# Antibody recognition of a non-heme iron oxygenase ferredoxin subunit

The target is a non-heme iron oxygenase ferredoxin subunit from Pseudomonadota: MAETAVPVCAVADLPPGGVKSFDIEGERIAIYNIEGTFYATEAYCTHAAADLGDGMLEGDVVECSLHFGAFHVPSGKAVQAPCFTDLKIFRTEVRDGRVFVDLSSTGAGAT

The starting antibody Fv has heavy (HC) and light (LC) chains, each numbered sequentially: VH: EVQLVQSGAEVKKPGASVKVSCKASGYTFSGALVHWVRQAPGQGLEWMGRISLYSDSTNYAQKFQGRVTMTRDTSISTAYMELSRLRSDDTAVYYCARDGLAYWGQGTLVTVSS VL: QSVLTQPPSVSEAPRQRVTISCSGSSSLMGSSNIHWYQQLPGKAPKLLIYYNNKRRAGVSDRFSGSKSGTSASLAISGLQSEDEADYYCAAYDKSLSRRVFGGGTKLTVL

Computed backbone of the complex, before any changes:
């Protein structure tokens, strides 16, 4: 069986409260560190395709830098207008001080 | 159009508590961050904390830890800020703000006097 | 003691240009964006500029923002009497997970 988890960054490169986007196998993926737990979503805001890695992560809510739409990161739910469509979410894991993303894992609650 | 309507002015004695409400309208969703910011007479803006309407998680400025409680009732799109053990230097206008501080309530004057 | 420093007041004649500065530590300014608010007397603050230089819809193009190094600026051209207000810069301190405001600048139009 093919491994689908892809290394993204060192844990040390994304401290708590951080968000950063990466190009991974043709997809733009945002990685979030929320109080030591790493989360992953598609990077483009569902309203206007702004990169959420340029946004503001406040607690577990990421705000788009363009029109103030926002998402609850762990669930991917759109929680603030003008965003109405949820983000795709992906499972993450930490191995040997590095963050991995499973690009085959999608949808709410993906682990 | 987003509107934030706050509860009316209050006069309190030292040692009391005050609970200010902030009701949102014009939203189709009920889950966002609500921030509370106060302004003493003739002074600048002071961030007090925030609450997620979605998850109920909170973060308070250290100055208010132990005295402030922020809550919400998502069924009526309302956030609350309660400040306890009031003293005269808590006299201020208290604002709620949403959407990255883009939308502000009208403010609630709380006067603390003997 | 504000983490963001603004001049307490500025003044300038009608139709002229004024600049309001906002400065902070290199760590805060290097890791955050600056937002600007106008507060008319007796009113709630109004967001003018966000993410350093983006103007909110409905805000006059007489208002502009910039950020360089440890300093940010709000510029107002073509000053009008209705521009008399207090102006605040703000940032999000991600290391402390909190919002911070400058001390505010009172603008007087002659």
């Amino acid at each position: 069986m093919a491994e689908t988890a892809v290394p993204v960054c060192a844990v040390a490169d994304l401290p708590p409260g951080g968000v950063k986007s990466f190009d991974i196998e043709g997809e733009r993926i945002a990685i979030y560190n929320i109080e030591g737990t790493f989360y992953a979503t598609e990077a483009y805001c569902t309203h206007a395709a702004a990169d959420l890695g340029d946004g503001m992560l406040e607690g577990d809510v990421v705000e788009c830098s363009l029109h103030f739409g926002a998402f609850h990161v762990p669930s991917g739910k759109a929680v603030q207008a003008p965003c109405f469509t949820d983000l795709k979410i992906f499972r993450t894991e930490v191995r040997d001080g590095r963050v991995f993303v499973d690009l085959s894992s999608t949808g709410a609650g993906a682990t | 159009e987003v509107q934030l309507v706050q509860s009316g002015a209050e006069v309190k004695k030292p040692g009391a508590s005050v609970k200010v409400s902030c009701k949102a309208s014009g939203y189709t969703f009920s889950g966002a961050l609500v921030h509370w910011v106060r302004q003493a007479p003739g002074q600048g803006l002071e961030w007090m904390g925030r609450i997620s309407l979605y998850s109920d998680s909170t973060n308070y400025a250290q100055k208010f830890q132990g005295r402030v409680t922020m809550t919400r009732d998502t069924s009526i799109s309302t956030a609350y800020m309660e400040l306890s053990r009031l003293r005269s230097d808590d006299t201020a206008v208290y604002y709620c703000a949403r959407d990255g501080l883009a939308y502000w309530g009208q403010g609630t004057l709380v006067t603390v006097s003997s | 003691q504000s983490v963001l420093t603004q001049p307490p007041s500025v003044s300038e004649a009608p139709r002229q240009r004024v600049t309001i500065s906002c400065s902070g530590s290199s760590s805060l300014m290097g890791s955050s964006n600056i937002h600007w608010y106008q507060q008319l007397p007796g009113k709630a603050p109004k967001l003018l500029i966000y993410y350093n230089n983006k103007r909110r819809a409905g805000v006059s193009d007489r208002f502009s923002g910039s950020k360089s190094g440890t300093s940010a600026s709000l510029a107002i051209s073509g000053l009008q009497s209705e521009d008399e207000a207090d102006y605040y810069c703000a940032a999000y301190d991600k290391s402390l997970s909190r919002r911070v405001f400058g001390g505010g600048t009172k603008l007087t139009v002659l």

All structures and outcomes described here come from prediction rather than measurement.

## The heavy-chain loops and the light-chain flank

Design 1 changes HC glycine 31 to lysine, HC serine 55 to threonine, LC tyrosine 50 to tryptophan and LC tyrosine 51 to glutamine. The original HC residues only graze the target, while the tyrosines cover its Ser65, Leu66 and Phe68. In terms of predicted binding, the variant is inferior to the starting sequence, which remains the parent sequence. LC Gln51 and HC Lys31 gain hydrogen bonds to the target backbone, but the pose shifts and HC packing on target Glu58 is lost, possibly outweighing them.

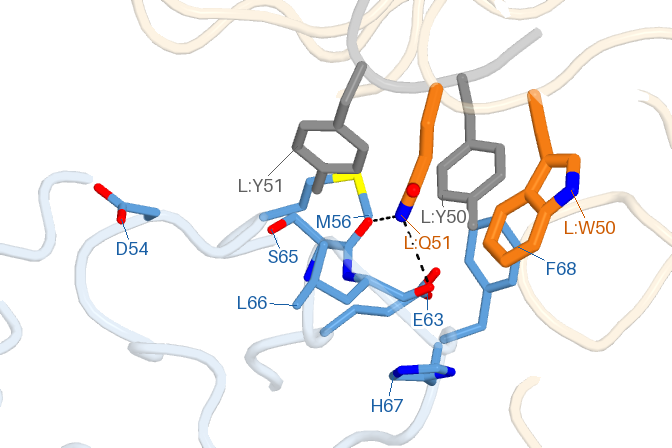
LC tyrosine 50 to tryptophan and tyrosine 51 to glutamine near target Ser65 and Phe68, with old side chains gray, new ones orange and target residues blue. These views use one predicted model apiece and draw its polar contacts as dashes; the text goes by what most predictions agree on, which may be fewer bonds.

Design 2 changes HC serine 30 to threonine, HC serine 52 to asparagine and LC asparagine 33 to tyrosine. Of these, only HC Ser52 reaches the target, brushing Val61. Once the replacements are introduced, the modelled interaction persists at about the same strength. HC Asn52 hydrogen-bonds to target Asp60 and LC Tyr33 to the target Asp54 backbone, perhaps merely replacing bonds to water.

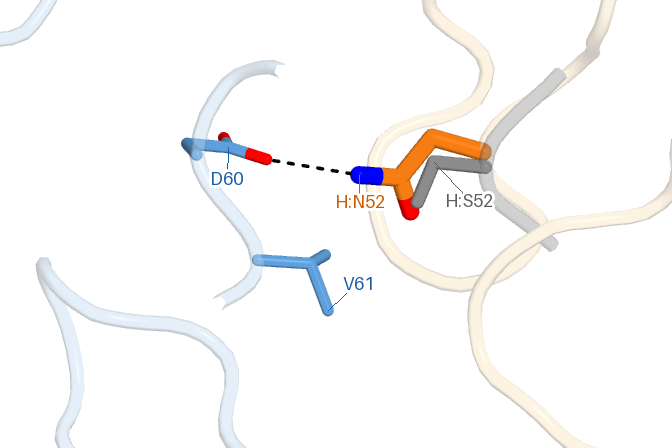
HC serine 52 to asparagine beside target Asp60 and Val61.

Design 3 changes HC serine 30 to threonine, HC aspartate 99 to asparagine, LC asparagine 33 to tyrosine and LC arginine 99 to tryptophan. HC Asp99 rests on target Gln80, while LC Arg99 meets target Met56 and forms a salt bridge with Glu58. In silico, affinity improves, and this becomes the parent sequence. LC Trp99 lies against both former partners and hydrogen-bonds to target Glu58, while HC Asn99 also reaches target Phe68. Since the other replacements appeared without benefit in design 2, the gain probably involves the broad indole, the removal of negative charge near an acidic surface, or both.

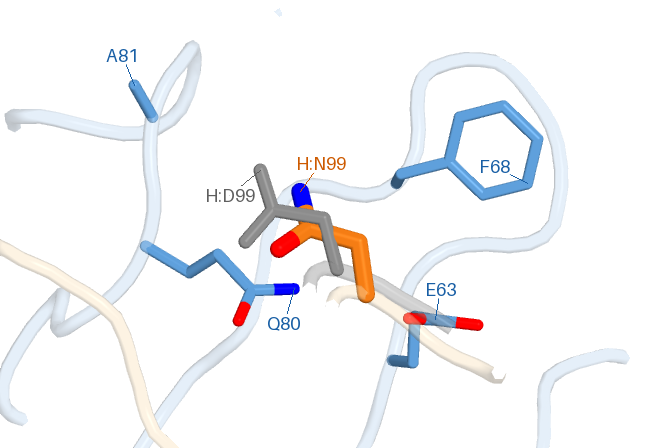
HC aspartate 99 to asparagine among target Glu63, Phe68 and Gln80.

Design 4 changes HC tyrosine 54 to glutamine, HC asparagine 99 to histidine, LC tyrosine 51 to threonine and peripheral LC lysine 94 to glutamine. HC Tyr54 lies across target His72, Lys77 and Val79, and LC Tyr51 across target Gly55, Met56 and Ser65. This combination hurts predicted binding. The pose shifts, HC His99 moves to target Val61, and both tyrosine positions lose nearly all contact, suggesting that smaller polar groups cannot substitute for the rings.

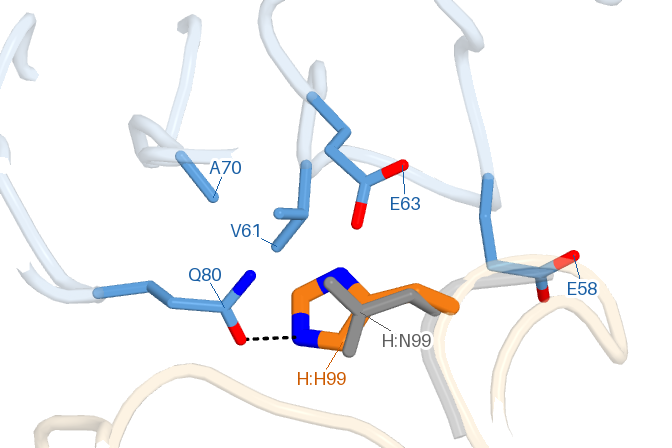
HC asparagine 99 to histidine near target Val61 and Gln80, with the parent overlaid on the variant's pose.

Design 5 changes HC threonine 28 to glycine, serine 52 to asparagine and tyrosine 54 to phenylalanine. Only the tyrosine has steady contacts, around target His72. With these in place, the antibody is expected to bind about as well as before. HC Asn52 again bonds to target Asp60, and HC Phe54 preserves the ring's contacts, so the hydroxyl appears dispensable.

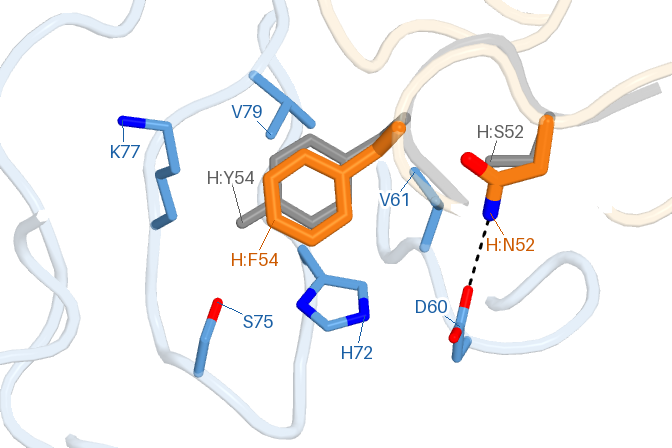
HC tyrosine 54 to phenylalanine and serine 52 to asparagine near target Asp60, His72 and Val79.

## Around target Glu58, Val61 and Phe68

Design 6 changes HC leucine 33, HC arginine 50 and LC tyrosine 50 to serine, and LC lysine 54 to glycine. The leucine contacts target Glu58 and Val61, the tyrosine target Leu66 and Phe68; the basic residues touch only lightly. Grafting these onto the parent sequence greatly loosens its predicted grip. No reliable pose emerges, plausibly because packing is stripped from both chains at once.

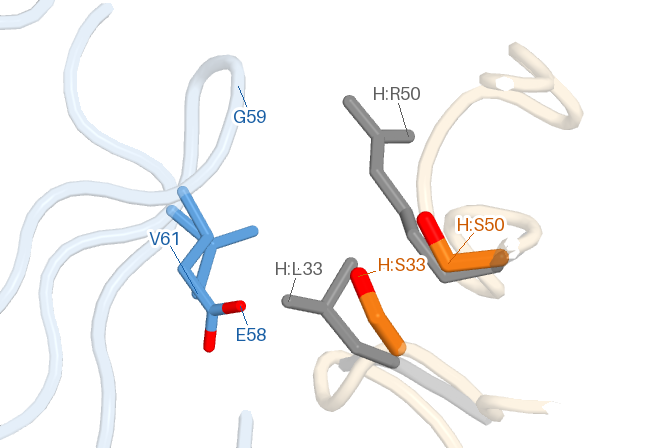
HC leucine 33 and arginine 50 to serine near target Glu58 and Val61, overlaid on the parent's pose.

Design 7 changes HC leucine 33 to glutamate, HC tyrosine 54 to isoleucine, HC asparagine 99 to serine and LC tyrosine 33 to phenylalanine. Their target partners include Val61, His72, Gln80 and Asp54, respectively. As a binder, the variant is predicted to be far inferior. It cannot be placed with confidence; repulsion between HC Glu33 and target Glu58 is one possible cause.

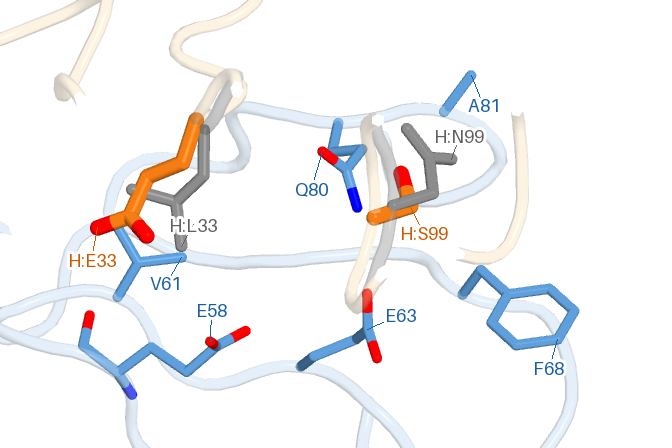
HC leucine 33 to glutamate and asparagine 99 to serine near target Glu58, Val61 and Gln80, in the parent's pose.

Design 8 changes HC leucine 33 to methionine, HC asparagine 99 to glycine, LC tyrosine 33 to histidine and LC lysine 54 to arginine. The leucine, asparagine and tyrosine engage target Val61, Gln80 and Asp54, while the lysine skims target Ser65 and Leu66. Once these are introduced, computed binding is essentially unaltered. HC Met33 preserves leucine's packing, and LC Arg54 hydrogen-bonds to target Ser65, perhaps offsetting fainter contacts at the other positions.

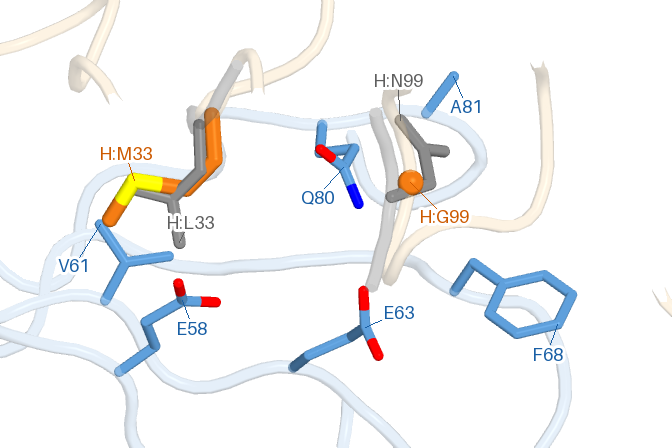
HC leucine 33 to methionine and asparagine 99 to glycine near target Val61, Phe68 and Gln80.

Design 9 changes HC alanine 32 to proline, HC tyrosine 54 to phenylalanine, LC tyrosine 50 to proline and LC tyrosine 51 to leucine. The alanine touches target Val61 and bonds through its backbone to target Gln80; the LC tyrosines reach target Phe68 and Met56. Computed affinity declines sharply, leaving no dependable pose. HC Phe54 was tolerated earlier, so suspicion falls on the lost LC rings and the prolines, which constrain the backbone and lack an amide hydrogen.

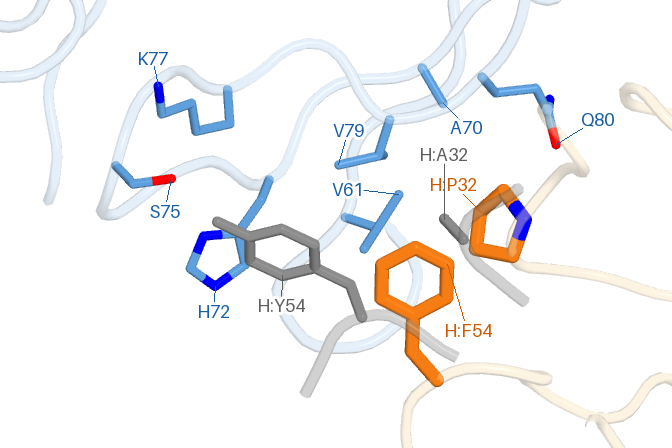
HC alanine 32 to proline and tyrosine 54 to phenylalanine near target Val61, His72 and Gln80.

Design 10 changes HC glycine 31 to leucine, HC tyrosine 54 to serine, HC arginine 98 to tyrosine and LC tyrosine 92 to serine. On the target, the glycine bonds to the Val79 backbone, the arginine grazes Gln80, and the tyrosines meet the His72 patch and Glu58. These replacements severely hurt predicted binding. Without a trustworthy structure, lost aromatic packing is only a plausible explanation.

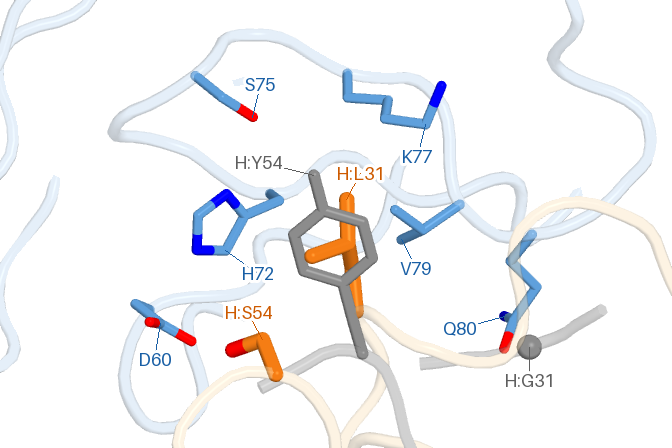
HC glycine 31 to leucine and tyrosine 54 to serine near target His72 and Val79.

Design 11 changes HC alanine 32 to glycine, together with LC tyrosine 33 to isoleucine, tyrosine 50 to arginine and tyrosine 51 to histidine. Their target partners include Val61, Asp54, Phe68 and Met56, respectively. With these in place, the antibody is expected to bind worse. LC Arg50 and His51 hydrogen-bond to target His67 and Ser65, but apparently cannot repay the packing lost by LC position 51 on target Met56 and LC Leu47 on target Phe68.

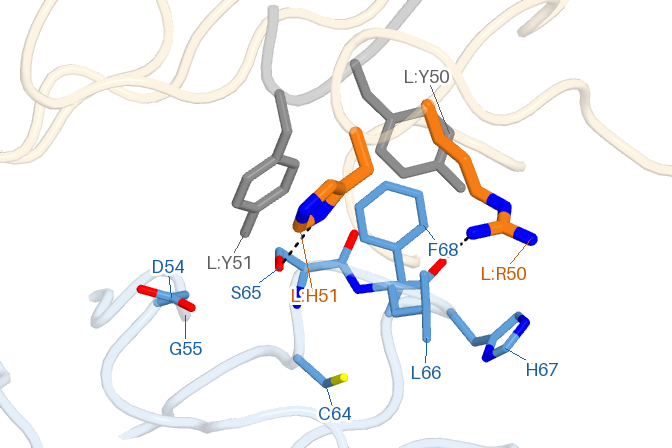
LC tyrosine 50 to arginine and tyrosine 51 to histidine near target Ser65, His67 and Phe68.

Design 12 changes HC leucine 33 to lysine, HC asparagine 99 to glutamine, HC alanine 102 to phenylalanine and LC tyrosine 51 to tryptophan. The leucine meets target Val61, the asparagine and alanine target Phe68, and the tyrosine target Met56. Grafting them in loosens the modelled grip drastically. No convincing pose is found, possibly because the larger side chains crowd positions already in contact.

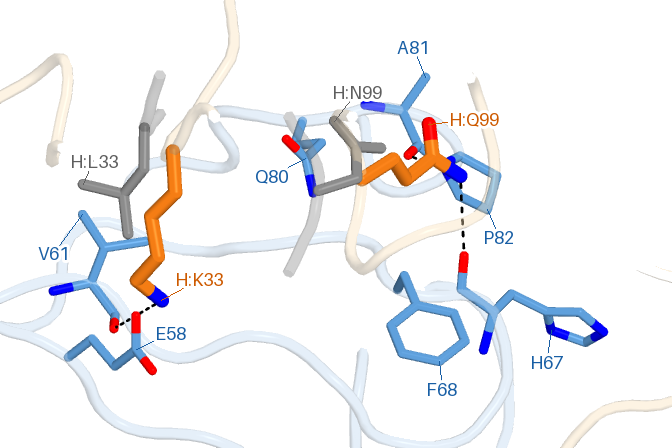
HC leucine 33 to lysine and asparagine 99 to glutamine near target Glu58, Val61 and Phe68.

## The second heavy-chain loop and its surroundings

Design 13 changes HC serine 52 to asparagine, serine 55 to threonine and serine 57 to threonine. Only HC Ser55 approaches the target, at Asp60. The variant is predicted to be a superior binder and becomes the parent sequence. HC Asn52 hydrogen-bonds to target Asp60, HC Phe29 gains packing on target Ala81, and LC Tyr33 and Tyr92 settle against target Met56. The same hydrogen bond accompanied no gain in designs 2 and 5, so the threonines, despite scant contact, may help by shaping the loop.

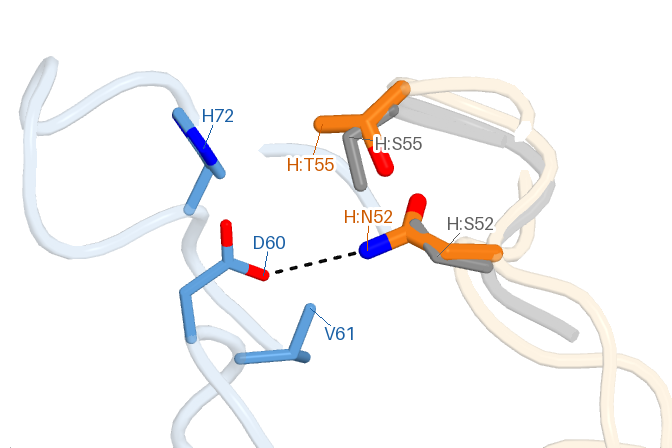
HC serine 52 to asparagine and serine 55 to threonine near target Asp60 and His72.

Design 14 changes HC tyrosine 54 to leucine, HC asparagine 99 to serine, LC tyrosine 92 to methionine and LC lysine 94 to arginine. On the target, these respectively meet the His72 patch, Gln80, Met56 with Glu58, and, faintly, Gly17. Once they are introduced, the predicted interaction weakens. HC Leu54 retains only target His72, and HC Ala32 loses target Val61 and Val79. These losses are the likelier cause, since the other replaced positions keep their partners.

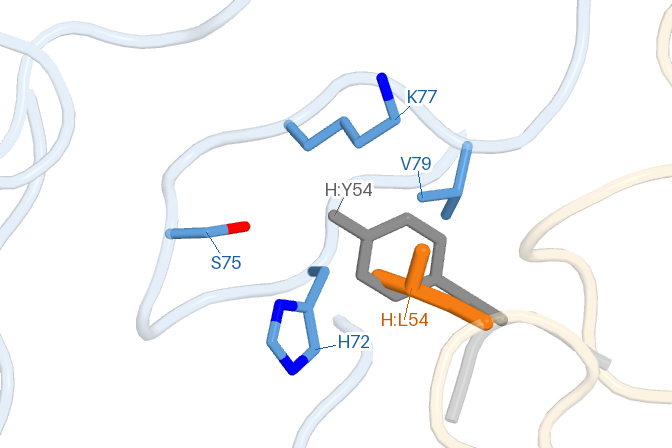
HC tyrosine 54 to leucine beside target His72, Lys77 and Val79.

Design 15 changes HC phenylalanine 29 to tyrosine, arginine 50 to lysine and tyrosine 54 to tryptophan. The originals rest on target Ala81, Glu58 and the His72 patch. In silico, affinity falls steeply. Both new rings keep their partners, while HC Lys50 only grazes target Glu58. Design 3 tolerated a similar loss, so the contacts do not explain so large a decline.

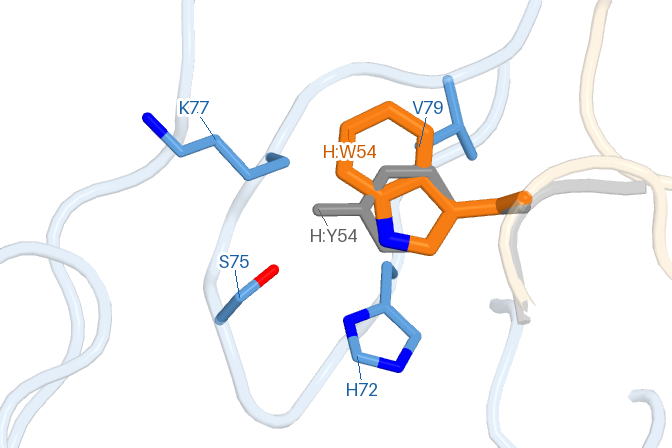
HC tyrosine 54 to tryptophan beside target His72, Lys77 and Val79.

Design 16 changes HC threonine 30 to glutamate, HC arginine 50 to lysine, LC tyrosine 50 to tryptophan and LC tyrosine 51 to arginine. The threonine has no steady partner; the others engage target Glu58, Phe68 and Met56. The combination badly hurts predicted binding and leaves the pose uncertain. HC Lys50 and LC Trp50 both recur from unfavorable designs, although neither is tested alone.

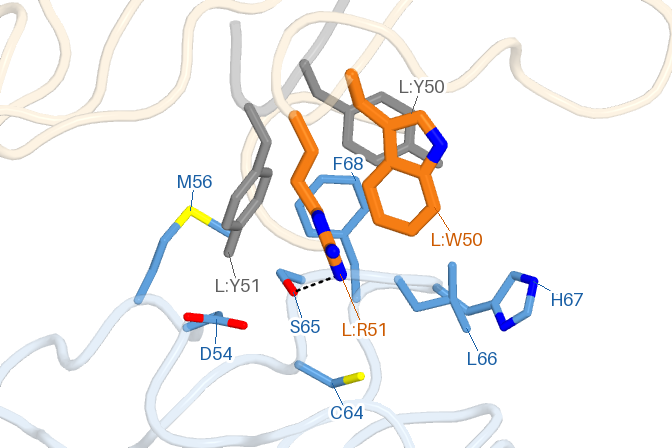
LC tyrosine 50 to tryptophan and tyrosine 51 to arginine near target Met56, Ser65 and Phe68.

Design 17 changes HC alanine 32 to phenylalanine, HC alanine 102 to glycine, LC tyrosine 33 to proline and peripheral LC lysine 94 to phenylalanine. HC Ala32 sits against target Val61 and Val79, HC Ala102 against target Phe68, and LC Tyr33 against target Asp54 and Met56. With these in place, the antibody is expected to bind far worse. No credible pose results, perhaps because a ring cannot fit beside the target's valines.

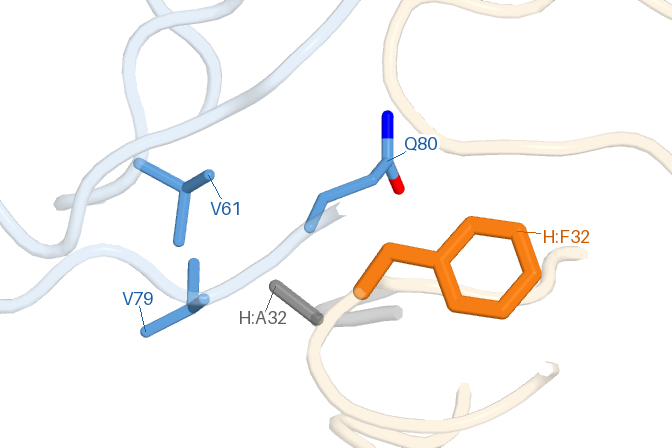
HC alanine 32 to phenylalanine among target Val61, Val79 and Gln80.

Design 18 changes HC threonine 28 to glycine, tyrosine 54 to phenylalanine and aspartate 56 to asparagine. Only the tyrosine holds the target steadily, around His72. Grafting these onto the parent sequence leaves its predicted grip about the same, and they are not retained. HC Phe54 again reproduces the ring's contacts, while the others remain marginal.

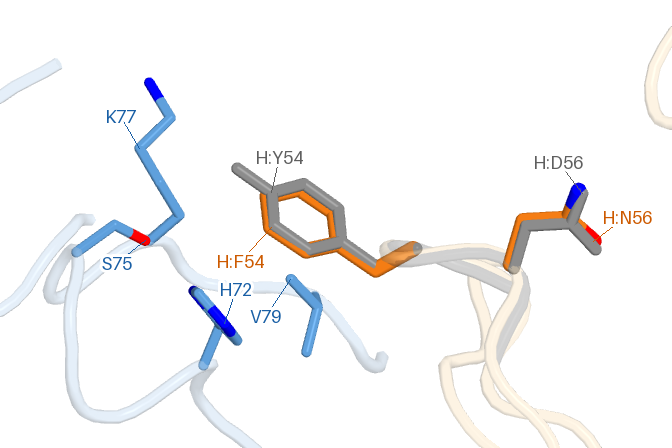
HC tyrosine 54 to phenylalanine and aspartate 56 to asparagine, with target His72, Lys77 and Val79.

## The interface as a whole

Design 13 is the best overall, with better predicted binding than the start and a moderately confident interface. It carries HC Thr30, Asn52, Thr55, Thr57 and Asn99, with LC Tyr33 and Trp99: VH: EVQLVQSGAEVKKPGASVKVSCKASGYTFTGALVHWVRQAPGQGLEWMGRINLYTDTTNYAQKFQGRVTMTRDTSISTAYMELSRLRSDDTAVYYCARNGLAYWGQGTLVTVSS VL: QSVLTQPPSVSEAPRQRVTISCSGSSSLMGSSYIHWYQQLPGKAPKLLIYYNNKRRAGVSDRFSGSKSGTSASLAISGLQSEDEADYYCAAYDKSLSRWVFGGGTKLTVL

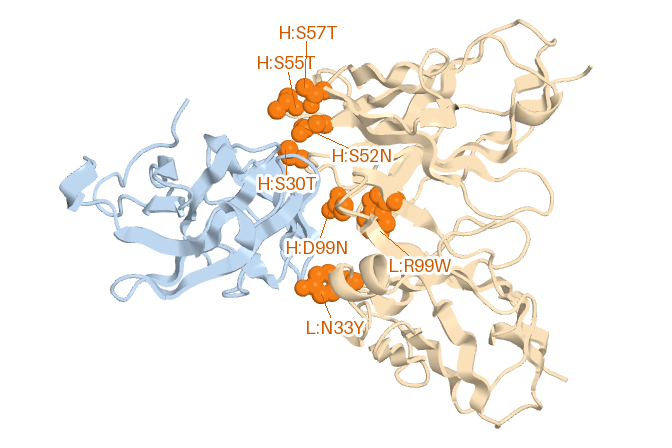
The whole final complex, with the target pale blue, the binder pale orange and side chains differing from the start as orange spheres.

The predictions favor aromatic coverage of this target. LC Tyr33, Tyr51, Tyr92 and Trp99 surround target Met56, with the latter pair also covering Glu58, while LC Tyr50 joins LC Leu47 and HC Ala102 at target Phe68. HC position 54 suits tyrosine or phenylalanine across target His72, Lys77 and Val79.

They also favor a small HC Ala32 with its backbone free to hydrogen-bond, leucine or methionine at HC 33, and retention of HC Arg50. Neutral asparagines at HC 52 and 99 suit target Asp60 and Gln80. The predictions disfavor charge at HC 33, bulk at HC 32 or 102, prolines at contact positions, and replacement of LC Tyr50 and Tyr51, even when new hydrogen bonds form. Because every design combines replacements, each of these preferences remains an inference.